The target was a gamma-glutamylcyclotransferase family protein from a Planctomycetaceae bacterium.

Target sequence: MFPHDTPDPARTLIFAYGTLMRGECRHQYLDNQQFLGEALTLPKYRLVNCGTYPGLLDAPESGQSVYGEVWAVSAACKRVLDEVEGVDDKLYEARTVQLGSQFAASPVIAYFYLPDASALPVIDPDWRKFSST

Starting nanobody (VHH) binder, numbered sequentially along the chain: QVQLQESGGGLVQPGGSLRLSCAASGSLLDLRAVGWYRQPPGKQREWVATITSVGITNYADSVKGRFAISRDNAKNTVYLQMNDLKPEDTAVYYCNAPSRFGHSWGQGTQVTVSS

The predicted pose of the binder on its target:
């Protein structure tokens, strides 16, 4: 079997757009994982301020391109990320995000905010601008 | 590390109400979210409701409109107000929070809805 004929089931591509990015407060959860590059989403999303961390939302009609990083993570890391992002608590949902450039054809997972965000402030689609101020 | 302890369960008739408490041993403000879960007899544990650090709530469809989750940061406590209780709400109820090591489940508090 050629290694490139099937995806490696032990590795998942994660789009980090908030506290998991390099230089951000929860980046340690990506320790020993592989950084693949910076990316922008297609202009179909929106960031909101959820307190001390951002939330990613669908915004298909009036969205923006959200800045982030793509990381290849092991199955063990993916399980930790699901736990700390509260997937079982319905805080975030792990699902595919549409990225541009070198990742446009890749199945990349992001953590989408699940609670009702209608009262939360919309913020710049680059979390680094908010977290650096 | 913040630990969470459930209380307030009991026996109630159908249509009745109970309020569960989830007391934190440390600052509740250190948690991004706190959730309530339940394990009905002979079934797997299921998610019930979540409240975020800024007070945004989310509910399972089976309890929406009947249950209300709230938090009191000064008392380091999260509450689950359960109204219009039904026999299918009978379960051991747990509170927990996201953690890198998964959920750490305590003993829970028993709620029994029976005539």
């Amino acid at each position: 079997m050629f290694p490139h004929d099937t995806p490696d089931p032990a590795r998942t591509l994660i789009f980090a757009y908030g506290t998991l990015m390099r230089g951000e407060c929860r980046h340690q959860y990506l320790d020993n994982q592989q950084f693949l590059g910076e990316a922008l989403t297609l202009p179909k999303y929106r960031l909101v301020n959820c307190g001390t961390y951002p939330g990613l939302l669908d915004a298909p009609e009036s969205g923006q391109s959200v800045y982030g990083e793509v990381w290849a993570v092991s199955a063990a890391c993916k399980r930790v990320l699901d736990e700390v992002e509260g997937v079982d608590d319905k805080l975030y949902e792990a699902r595919t995000v549409q990225l541009g450039s070198q990742f446009a054809a890749s199945p990349v997972i992001a953590y989408f905010y699940l609670p009702d965000a209608s009262a939360l402030p919309v913020i710049d689609p680059d979390w680094r601008k908010f977290s650096s101020t | 590390q913040v630990q969470l302890q459930e209380s307030g369960g009991g026996l109630v008739q159908p249509g009745g109400s109970l309020r569960l408490s989830c007391a934190a041993s440390g600052s509740l403000l250190d948690l991004r979210a706190v959730g309530w879960y339940r394990q009905p007899p002979g079934k797997q544990r299921e998610w019930v409701a979540t409240i975020t650090s800024v007070g945004i709530t989310n509910y399972a469809d089976s309890v929406k409109g009947r249950f209300a989750i709230s938090r009191d940061n000064a008392k380091n406590t999260v509450y689950l107000q359960m109204n219009d209780l039904k026999p299918e709400d009978t379960a051991v109820y747990y509170c927990n929070a996201p953690s890198r090591f998964g959920h750490s489940w305590g003993q829970g508090t028993q709620v029994t809805v029976s005539s």

All structures and binding effects described here were computed predictions, and none was measured.

## Variant 1: A33M/T50N

A33M/T50N made a much poorer predicted binder than the starting design, which was the first reference. In that design, the binder's Ala33 in CDR1 rested against target Leu91, and its Thr50 in CDR2 hydrogen-bonded to the backbone of target Asp89. The variant could not be placed reliably on the target. Methionine may have crowded the site, or asparagine may have failed to reproduce the hydrogen bond, but the two effects could not be separated.

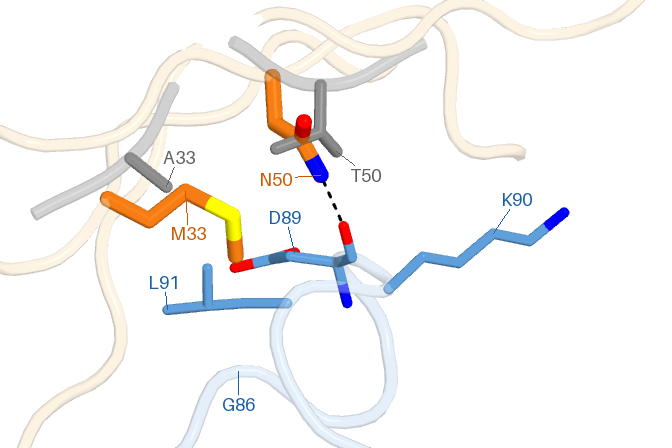
A33M/T50N near target Gly86, Asp89, Lys90 and Leu91, with old side chains gray, new ones orange and target residues blue. The close-ups each come from a single predicted structure, whose polar contacts are dashed; the text follows the consensus of the predictions, so the two can differ.

## Variant 2: A33L

A33L underperformed the reference in silico. Leucine might seem a natural partner for the nonpolar target Leu91, yet exchanging the binder's alanine for it left the binding orientation uncertain. A plausible inference was that there was room for a methyl group here and little more.

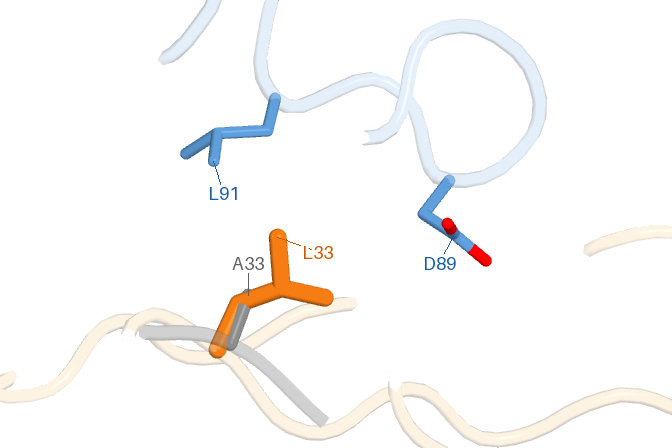
A33L beside target Asp89 and Leu91.

## Variant 3: P98A

P98A was predicted to weaken binding sharply. The binder's Pro98, in CDR3, had lain against target Gly86 and Asp89, and no dependable complex emerged with alanine. Alanine offers less nonpolar surface and frees a backbone that the proline ring restrains, so either change could have mattered.

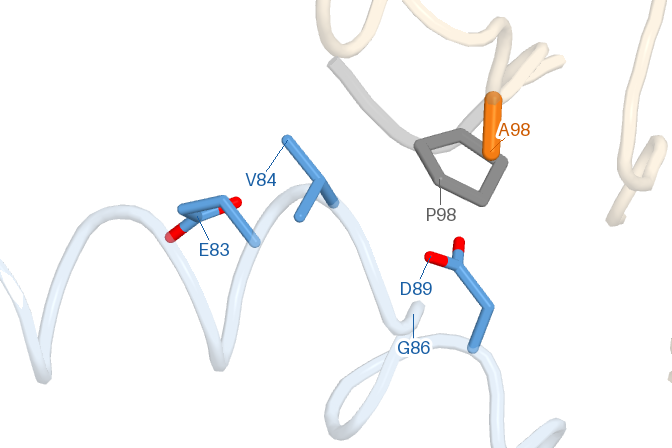
P98A overlaid on the reference pose, near target Glu83, Val84, Gly86 and Asp89.

## Variant 4: T57V/R100S

T57V/R100S left predicted binding essentially unchanged. The binder's Thr57 in CDR2 had only grazed target Pro115 and Asp116, and valine made no consistent contact. In CDR3, serine touched target Tyr29 as Arg100 had, while the hydrogen bond from binder Arg32 to target Thr19 disappeared. Neither that bond nor the charge at position 100 appeared essential. The starting design remained the reference.

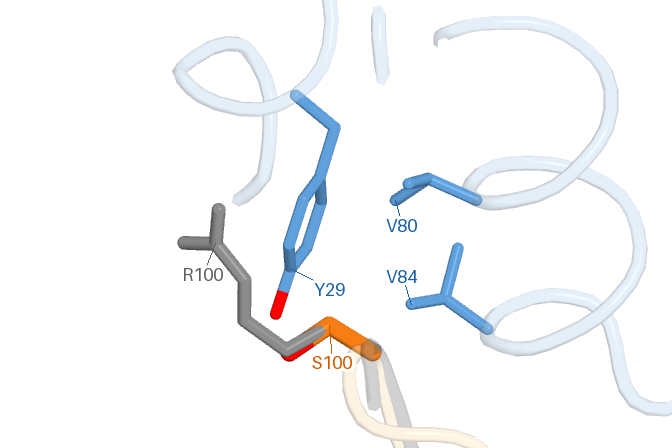
R100S near target Tyr29, Val80 and Val84.

## Variant 5: S53G

With S53G, the variant performed about as well as the reference in silico. The binder's Ser53 in CDR2 had brushed target Cys50 and Tyr53, and glycine lost even this light contact. The serine side chain probably contributed little, and the substitution was not kept.

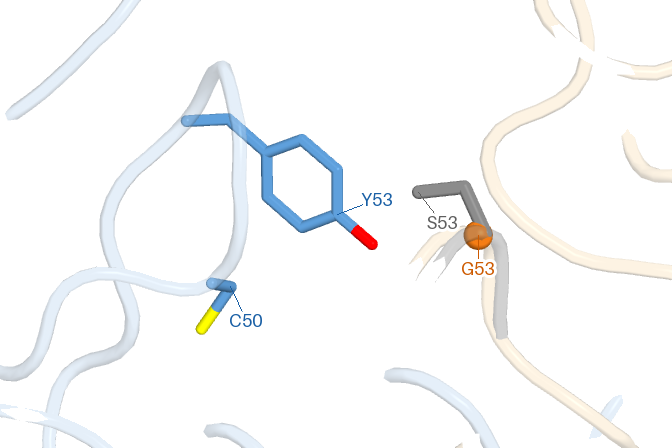
S53G near target Cys50 and Tyr53.

## Variant 6: R32L/T57Y

R32L/T57Y underperformed by a wide margin in silico. The binder's Arg32 in CDR1 had hydrogen-bonded to target Thr19 and leaned on target Arg26 and Tyr53, despite sharing a positive charge with Arg26. Leucine removed that charge, while tyrosine put a large ring at the binder's marginal position 57. The resulting complex was too uncertain to show which substitution was responsible.

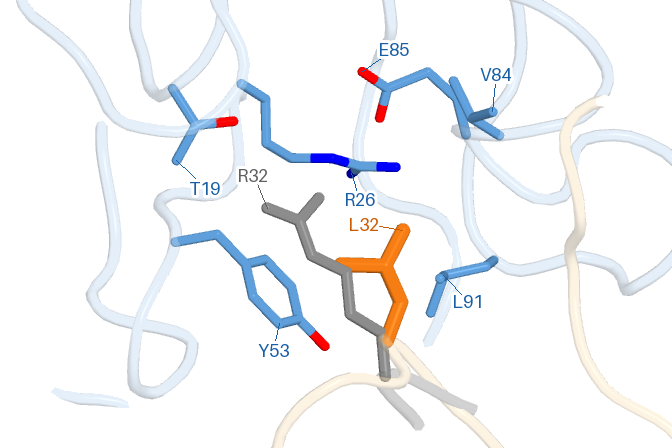
R32L among target Thr19, Arg26, Tyr53, Val84 and Leu91.

## Variant 7: P98S/R100A

P98S/R100A gave a far poorer predicted binder. It shortened the CDR3 side chains that had met target Gly86 and Asp89 (binder Pro98) and target Tyr29 (binder Arg100), and no trustworthy binding mode was found. Since variant 4 had tolerated a small residue at position 100 and variant 3 had not at position 98, the serine was the likelier cause.

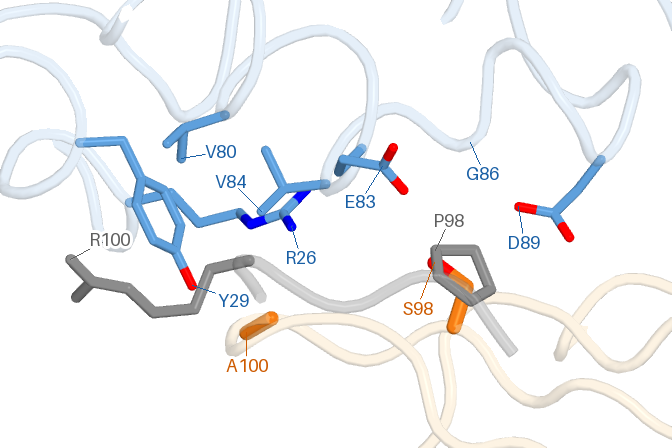
P98S/R100A overlaid on the reference pose, near target Arg26, Tyr29, Val84, Gly86 and Asp89.

## Variant 8: I56Y/N58Q

I56Y/N58Q was predicted to weaken binding greatly. In CDR2, the binder's Ile56 had nestled against target Pro115 and Leu120, while Asn58 had skimmed target Lys90 and Leu114. With both enlarged, the nanobody had no well-defined position on the target. Tyrosine may have fitted the nonpolar patch less well than the compact isoleucine, although glutamine could also have contributed.

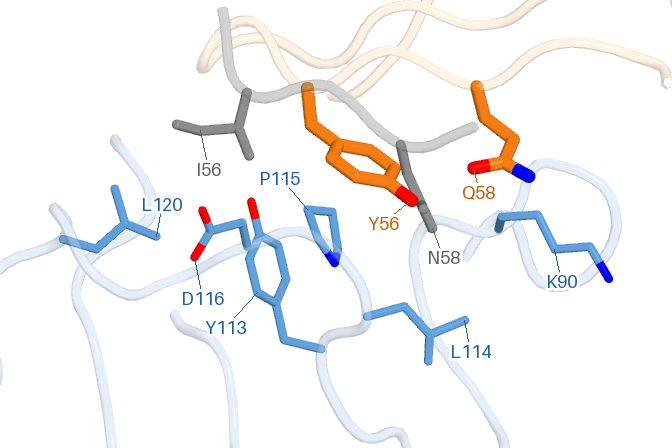
I56Y/N58Q near target Lys90, Leu114, Pro115, Asp116 and Leu120.

## Variant 9: V54M/P98L

V54M/P98L outperformed the reference in silico. In CDR2, the binder's Met54 kept valine's contact with target Cys50 and also reached target Leu120. Leu98 settled against target Val84, whereas proline had faced Gly86 and Asp89.

The rest of CDR3 adjusted too. Binder Arg100 shifted its side-chain contact from target Tyr29 to Arg26, the backbone of binder Phe101 hydrogen-bonded to Tyr29, and binder His103 met target Glu83. In CDR1, Ala33 drew away from target Leu91.

Both new side chains had found nonpolar partners, which plausibly explained the gain, though neither could be credited alone. Proline was evidently replaceable, suggesting that alanine and serine had lacked the necessary bulk. This variant became the reference.

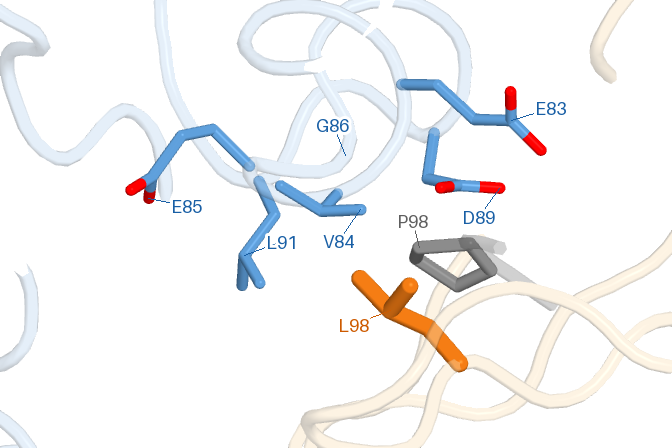
P98L near target Glu83, Val84, Gly86, Asp89 and Leu91.

## Variant 10: A33L

On the new reference, A33L produced a much poorer predicted binder. The binder's Ala33 no longer touched the target consistently, yet leucine again left the complex poorly defined. A residue without regular contacts may still have little free space around it.

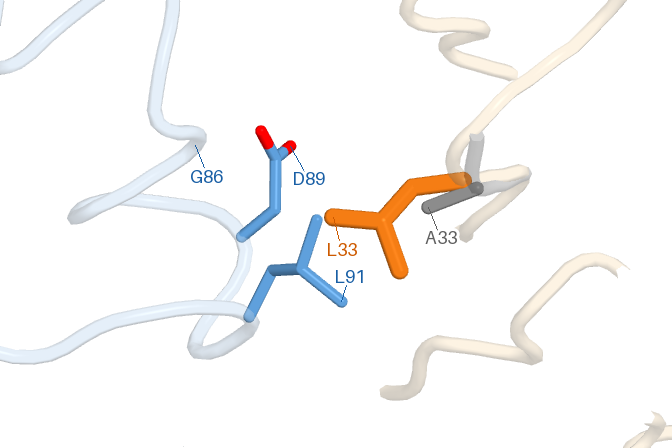
A33L overlaid on the reference pose, near target Gly86, Asp89 and Leu91.

## Variant 11: R32L/R100L

R32L/R100L was predicted to strengthen binding. The binder's Leu32 retained the backbone hydrogen bond and the packing that Arg32 had with target Tyr53, but no longer placed a positive charge beside target Arg26. Binder Leu100, like the arginine before it, lay against Arg26 and hydrogen-bonded through its backbone to target Tyr29.

Relief of charge repulsion was a reasonable explanation, since both arginines had touched Arg26, and leucine can still lie along an arginine's hydrocarbon stem. Each substitution's share was unknown. R32L had also appeared in variant 6, so that loss may have reflected Tyr57 or the earlier background. Both leucines were carried into the new reference.

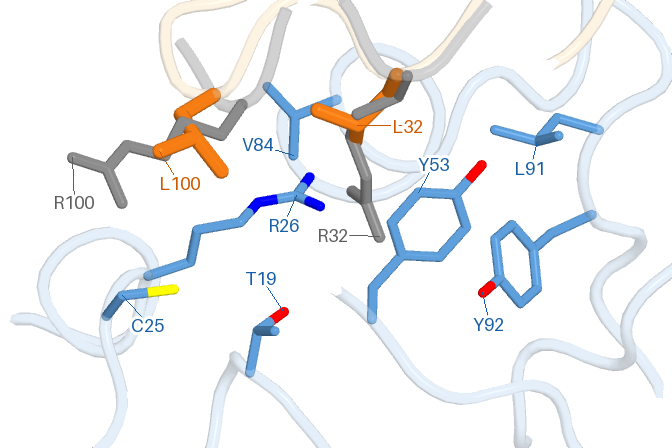
R32L/R100L near target Thr19, Arg26, Tyr53, Val84 and Leu91.

## Variant 12: N58S

N58S yielded a better predicted binder. The binder's Asn58 had been in faint contact with target Lys90, and serine made similarly faint contact with target Pro115. These contacts did not explain the gain, although a smaller side chain may have let CDR2 sit more comfortably. The variant became the reference.

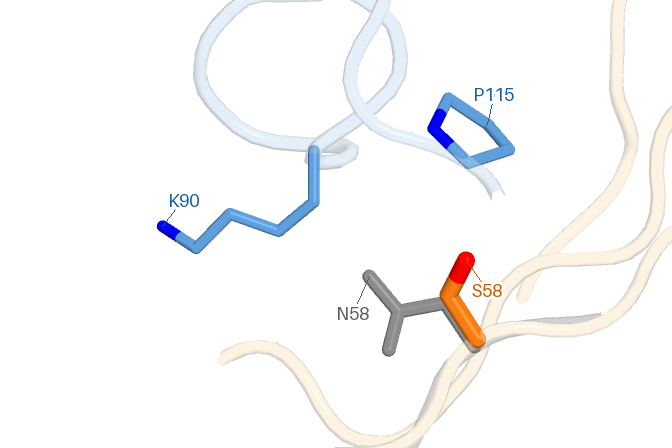
N58S near target Lys90 and Pro115.

## Variant 13: G102V/H103K

G102V/H103K underperformed in silico. In CDR3, the binder's His103 had rested on target Glu83 and Asp89 and hydrogen-bonded to Asp89. Lysine formed a salt bridge with Asp89 but gave up the packing. Binder Val102 just reached target Tyr29, where glycine had skirted both Tyr29 and Val84.

The backbone of binder Leu100 gained a hydrogen bond to target Arg26, and binder Phe101 came against Tyr29, but the additions did not compensate. An exposed salt bridge may have been worth less than the histidine's fit, or valine may have strained a loop that needed glycine's flexibility.

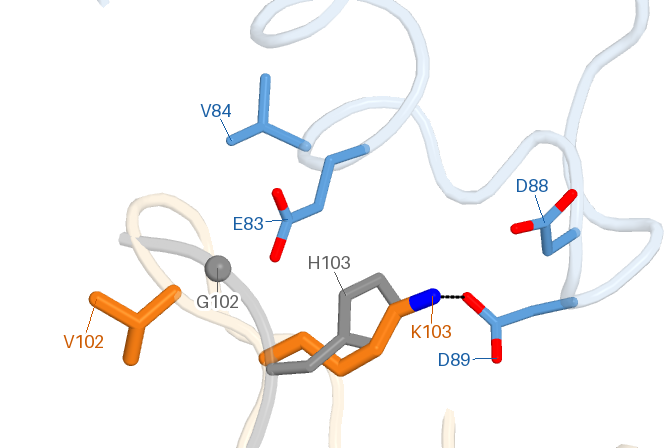
G102V/H103K near target Glu83, Val84, Asp88 and Asp89.

## Variant 14: M54V/L98P

M54V/L98P, which restored two starting residues, was predicted to weaken binding substantially. The binder's Val54 touched only target Cys50, whereas methionine had also covered Gly51 and Leu120. Binder Pro98 kept the contact with target Val84 and added Gly86 and Asp89, and binder Leu32 picked up target Leu91.

However, the binder's framework Tyr37 lost its hydrogen bonds to the backbone of target Asp88 and Asp89, and binder Leu100 parted from target Arg26. Met54 and Leu98, as a pair, therefore seemed to help seat the nanobody so that other residues could engage.

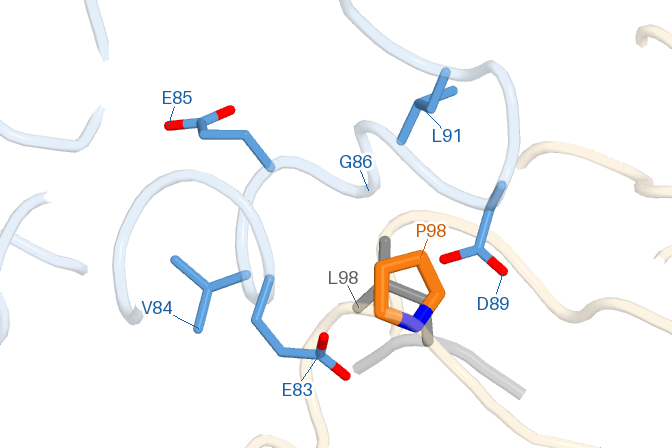
L98P near target Glu83, Val84, Gly86, Asp89 and Leu91.

## Variant 15: L32W/A33Y

L32W/A33Y fell far short of the reference in silico. The binder's Leu32 had fitted against target Tyr53, with a backbone hydrogen bond to it, and Ala33 had lightly touched target Leu91. With adjacent aromatic rings in CDR1, no credible arrangement of the complex emerged. Crowding was a likely cause, in keeping with the earlier enlargements at position 33.

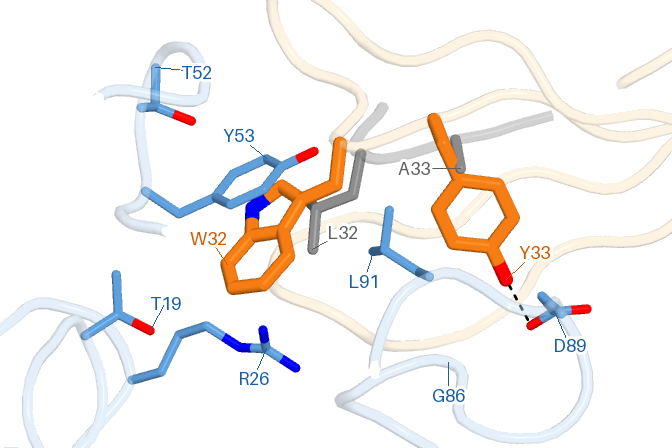
L32W/A33Y near target Thr19, Arg26, Tyr53, Asp89 and Leu91.

## Variant 16: L32F

L32F made a poorer predicted binder. The binder's Phe32 held no lasting contact with the target, losing both leucine's packing against target Tyr53 and its backbone hydrogen bond. As both residues are nonpolar, shape probably mattered, with the rigid ring fitting less well than the branched chain.

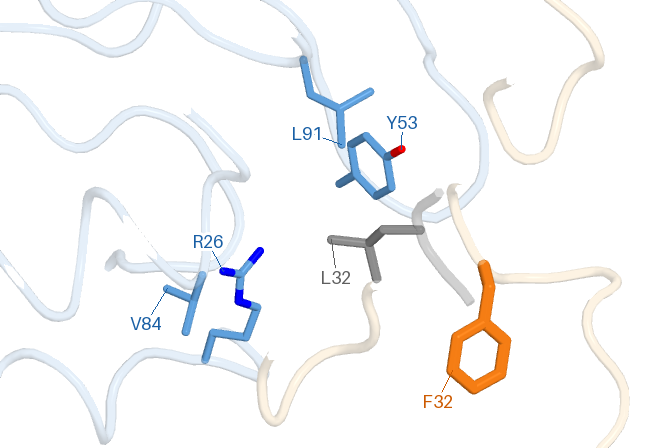
L32F near target Arg26, Tyr53, Val84 and Leu91.

## Variant 17: A33L

A33L was predicted to weaken binding on this reference as well. This time the complex could be interpreted: the binder's Leu33 pressed against target Asp89 and Leu91, where alanine had only brushed Leu91, and binder Thr50 lost its hydrogen bond to the Asp89 backbone. The extra bulk apparently disturbed a neighboring interaction worth more than the added packing.

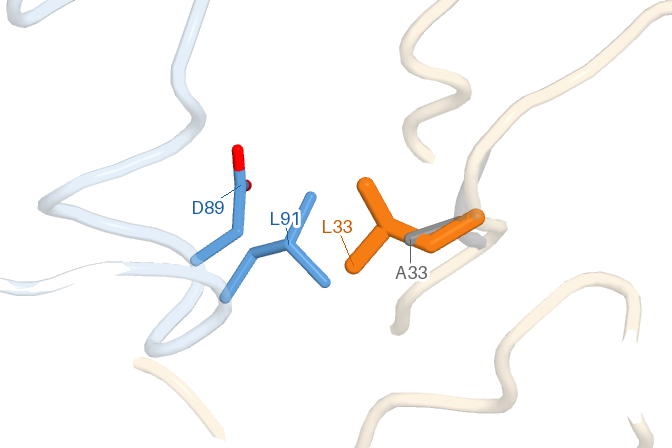
A33L beside target Asp89 and Leu91.

## Variant 18: T52V

T52V had no appreciable effect on predicted binding. In CDR2, the binder's Thr52 had lain against target Pro115, whereas the similarly sized valine touched target Leu91. Binder Leu32 also met Leu91, and binder Ser53 hydrogen-bonded to target Tyr53. These gains may simply have offset the lost contact, and the substitution was not kept.

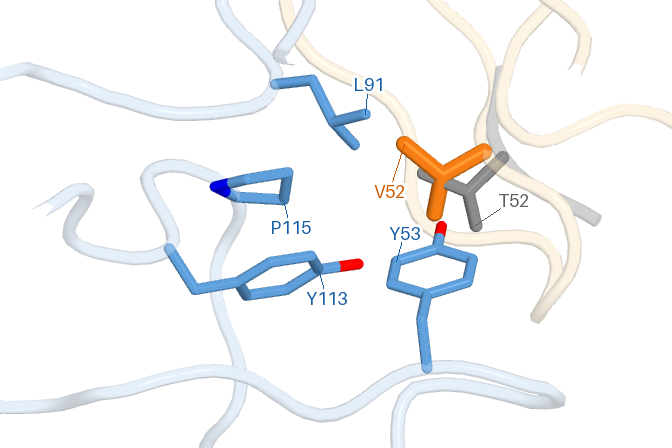
T52V near target Tyr53, Leu91, Tyr113 and Pro115.

## The resulting design

The best design was variant 12, carrying R32L/V54M/N58S/P98L/R100L. It was a far better predicted binder than the starting nanobody, and its interface was modelled with confidence.

Final sequence: QVQLQESGGGLVQPGGSLRLSCAASGSLLDLLAVGWYRQPPGKQREWVATITSMGITSYADSVKGRFAISRDNAKNTVYLQMNDLKPEDTAVYYCNALSLFGHSWGQGTQVTVSS

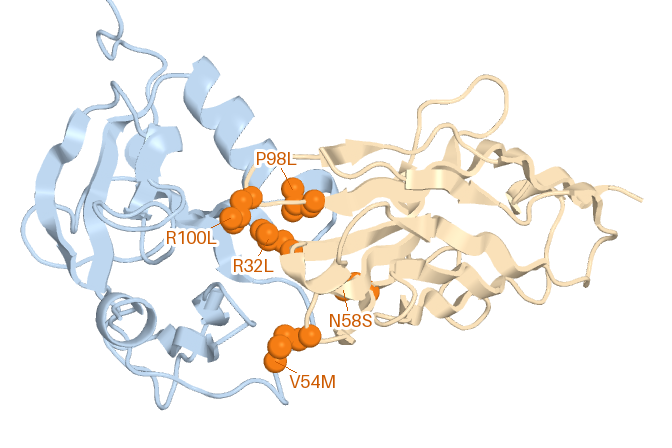
The whole final complex, with the target pale blue, the binder pale orange and side chains that differ from the start as orange spheres.

## What the predictions favored

The predictions favored a polar anchor around target Asp89. The binder's Tyr37, Trp47, Thr50 and His103 all hydrogen-bonded to its backbone or side chain, with Tyr37 also reaching the Asp88 backbone, Trp47 resting on Lys90 and His103 on Glu83. Tyr37 and Trp47 were never substituted, so their importance was inferred from contacts.

Around this anchor, the target favored medium-sized nonpolar side chains. Binder Met54 and Ile56, supported by Thr52, covered the target loops bearing Cys50, Gly51, Pro115 and Leu120, and binder Leu98 met the helical target Val84. Near target Arg26, the preferred pair was leucine at binder positions 32 and 100, with backbone hydrogen bonds to target Tyr53 and Tyr29, respectively. Small residues suited binder positions 33 (alanine) and 58 (serine), while the changes tried at 52 and 53 made little difference.

The predictions argued against keeping both binder arginines beside target Arg26, enlarging binder position 33, placing an aromatic ring at 32 or shrinking 98. I56Y/N58Q and G102V/H103K were also disfavored, though only tested as pairs. New contacts, even a salt bridge, did not ensure better predicted binding, and they were best judged alongside what happened to the interactions around target Asp89.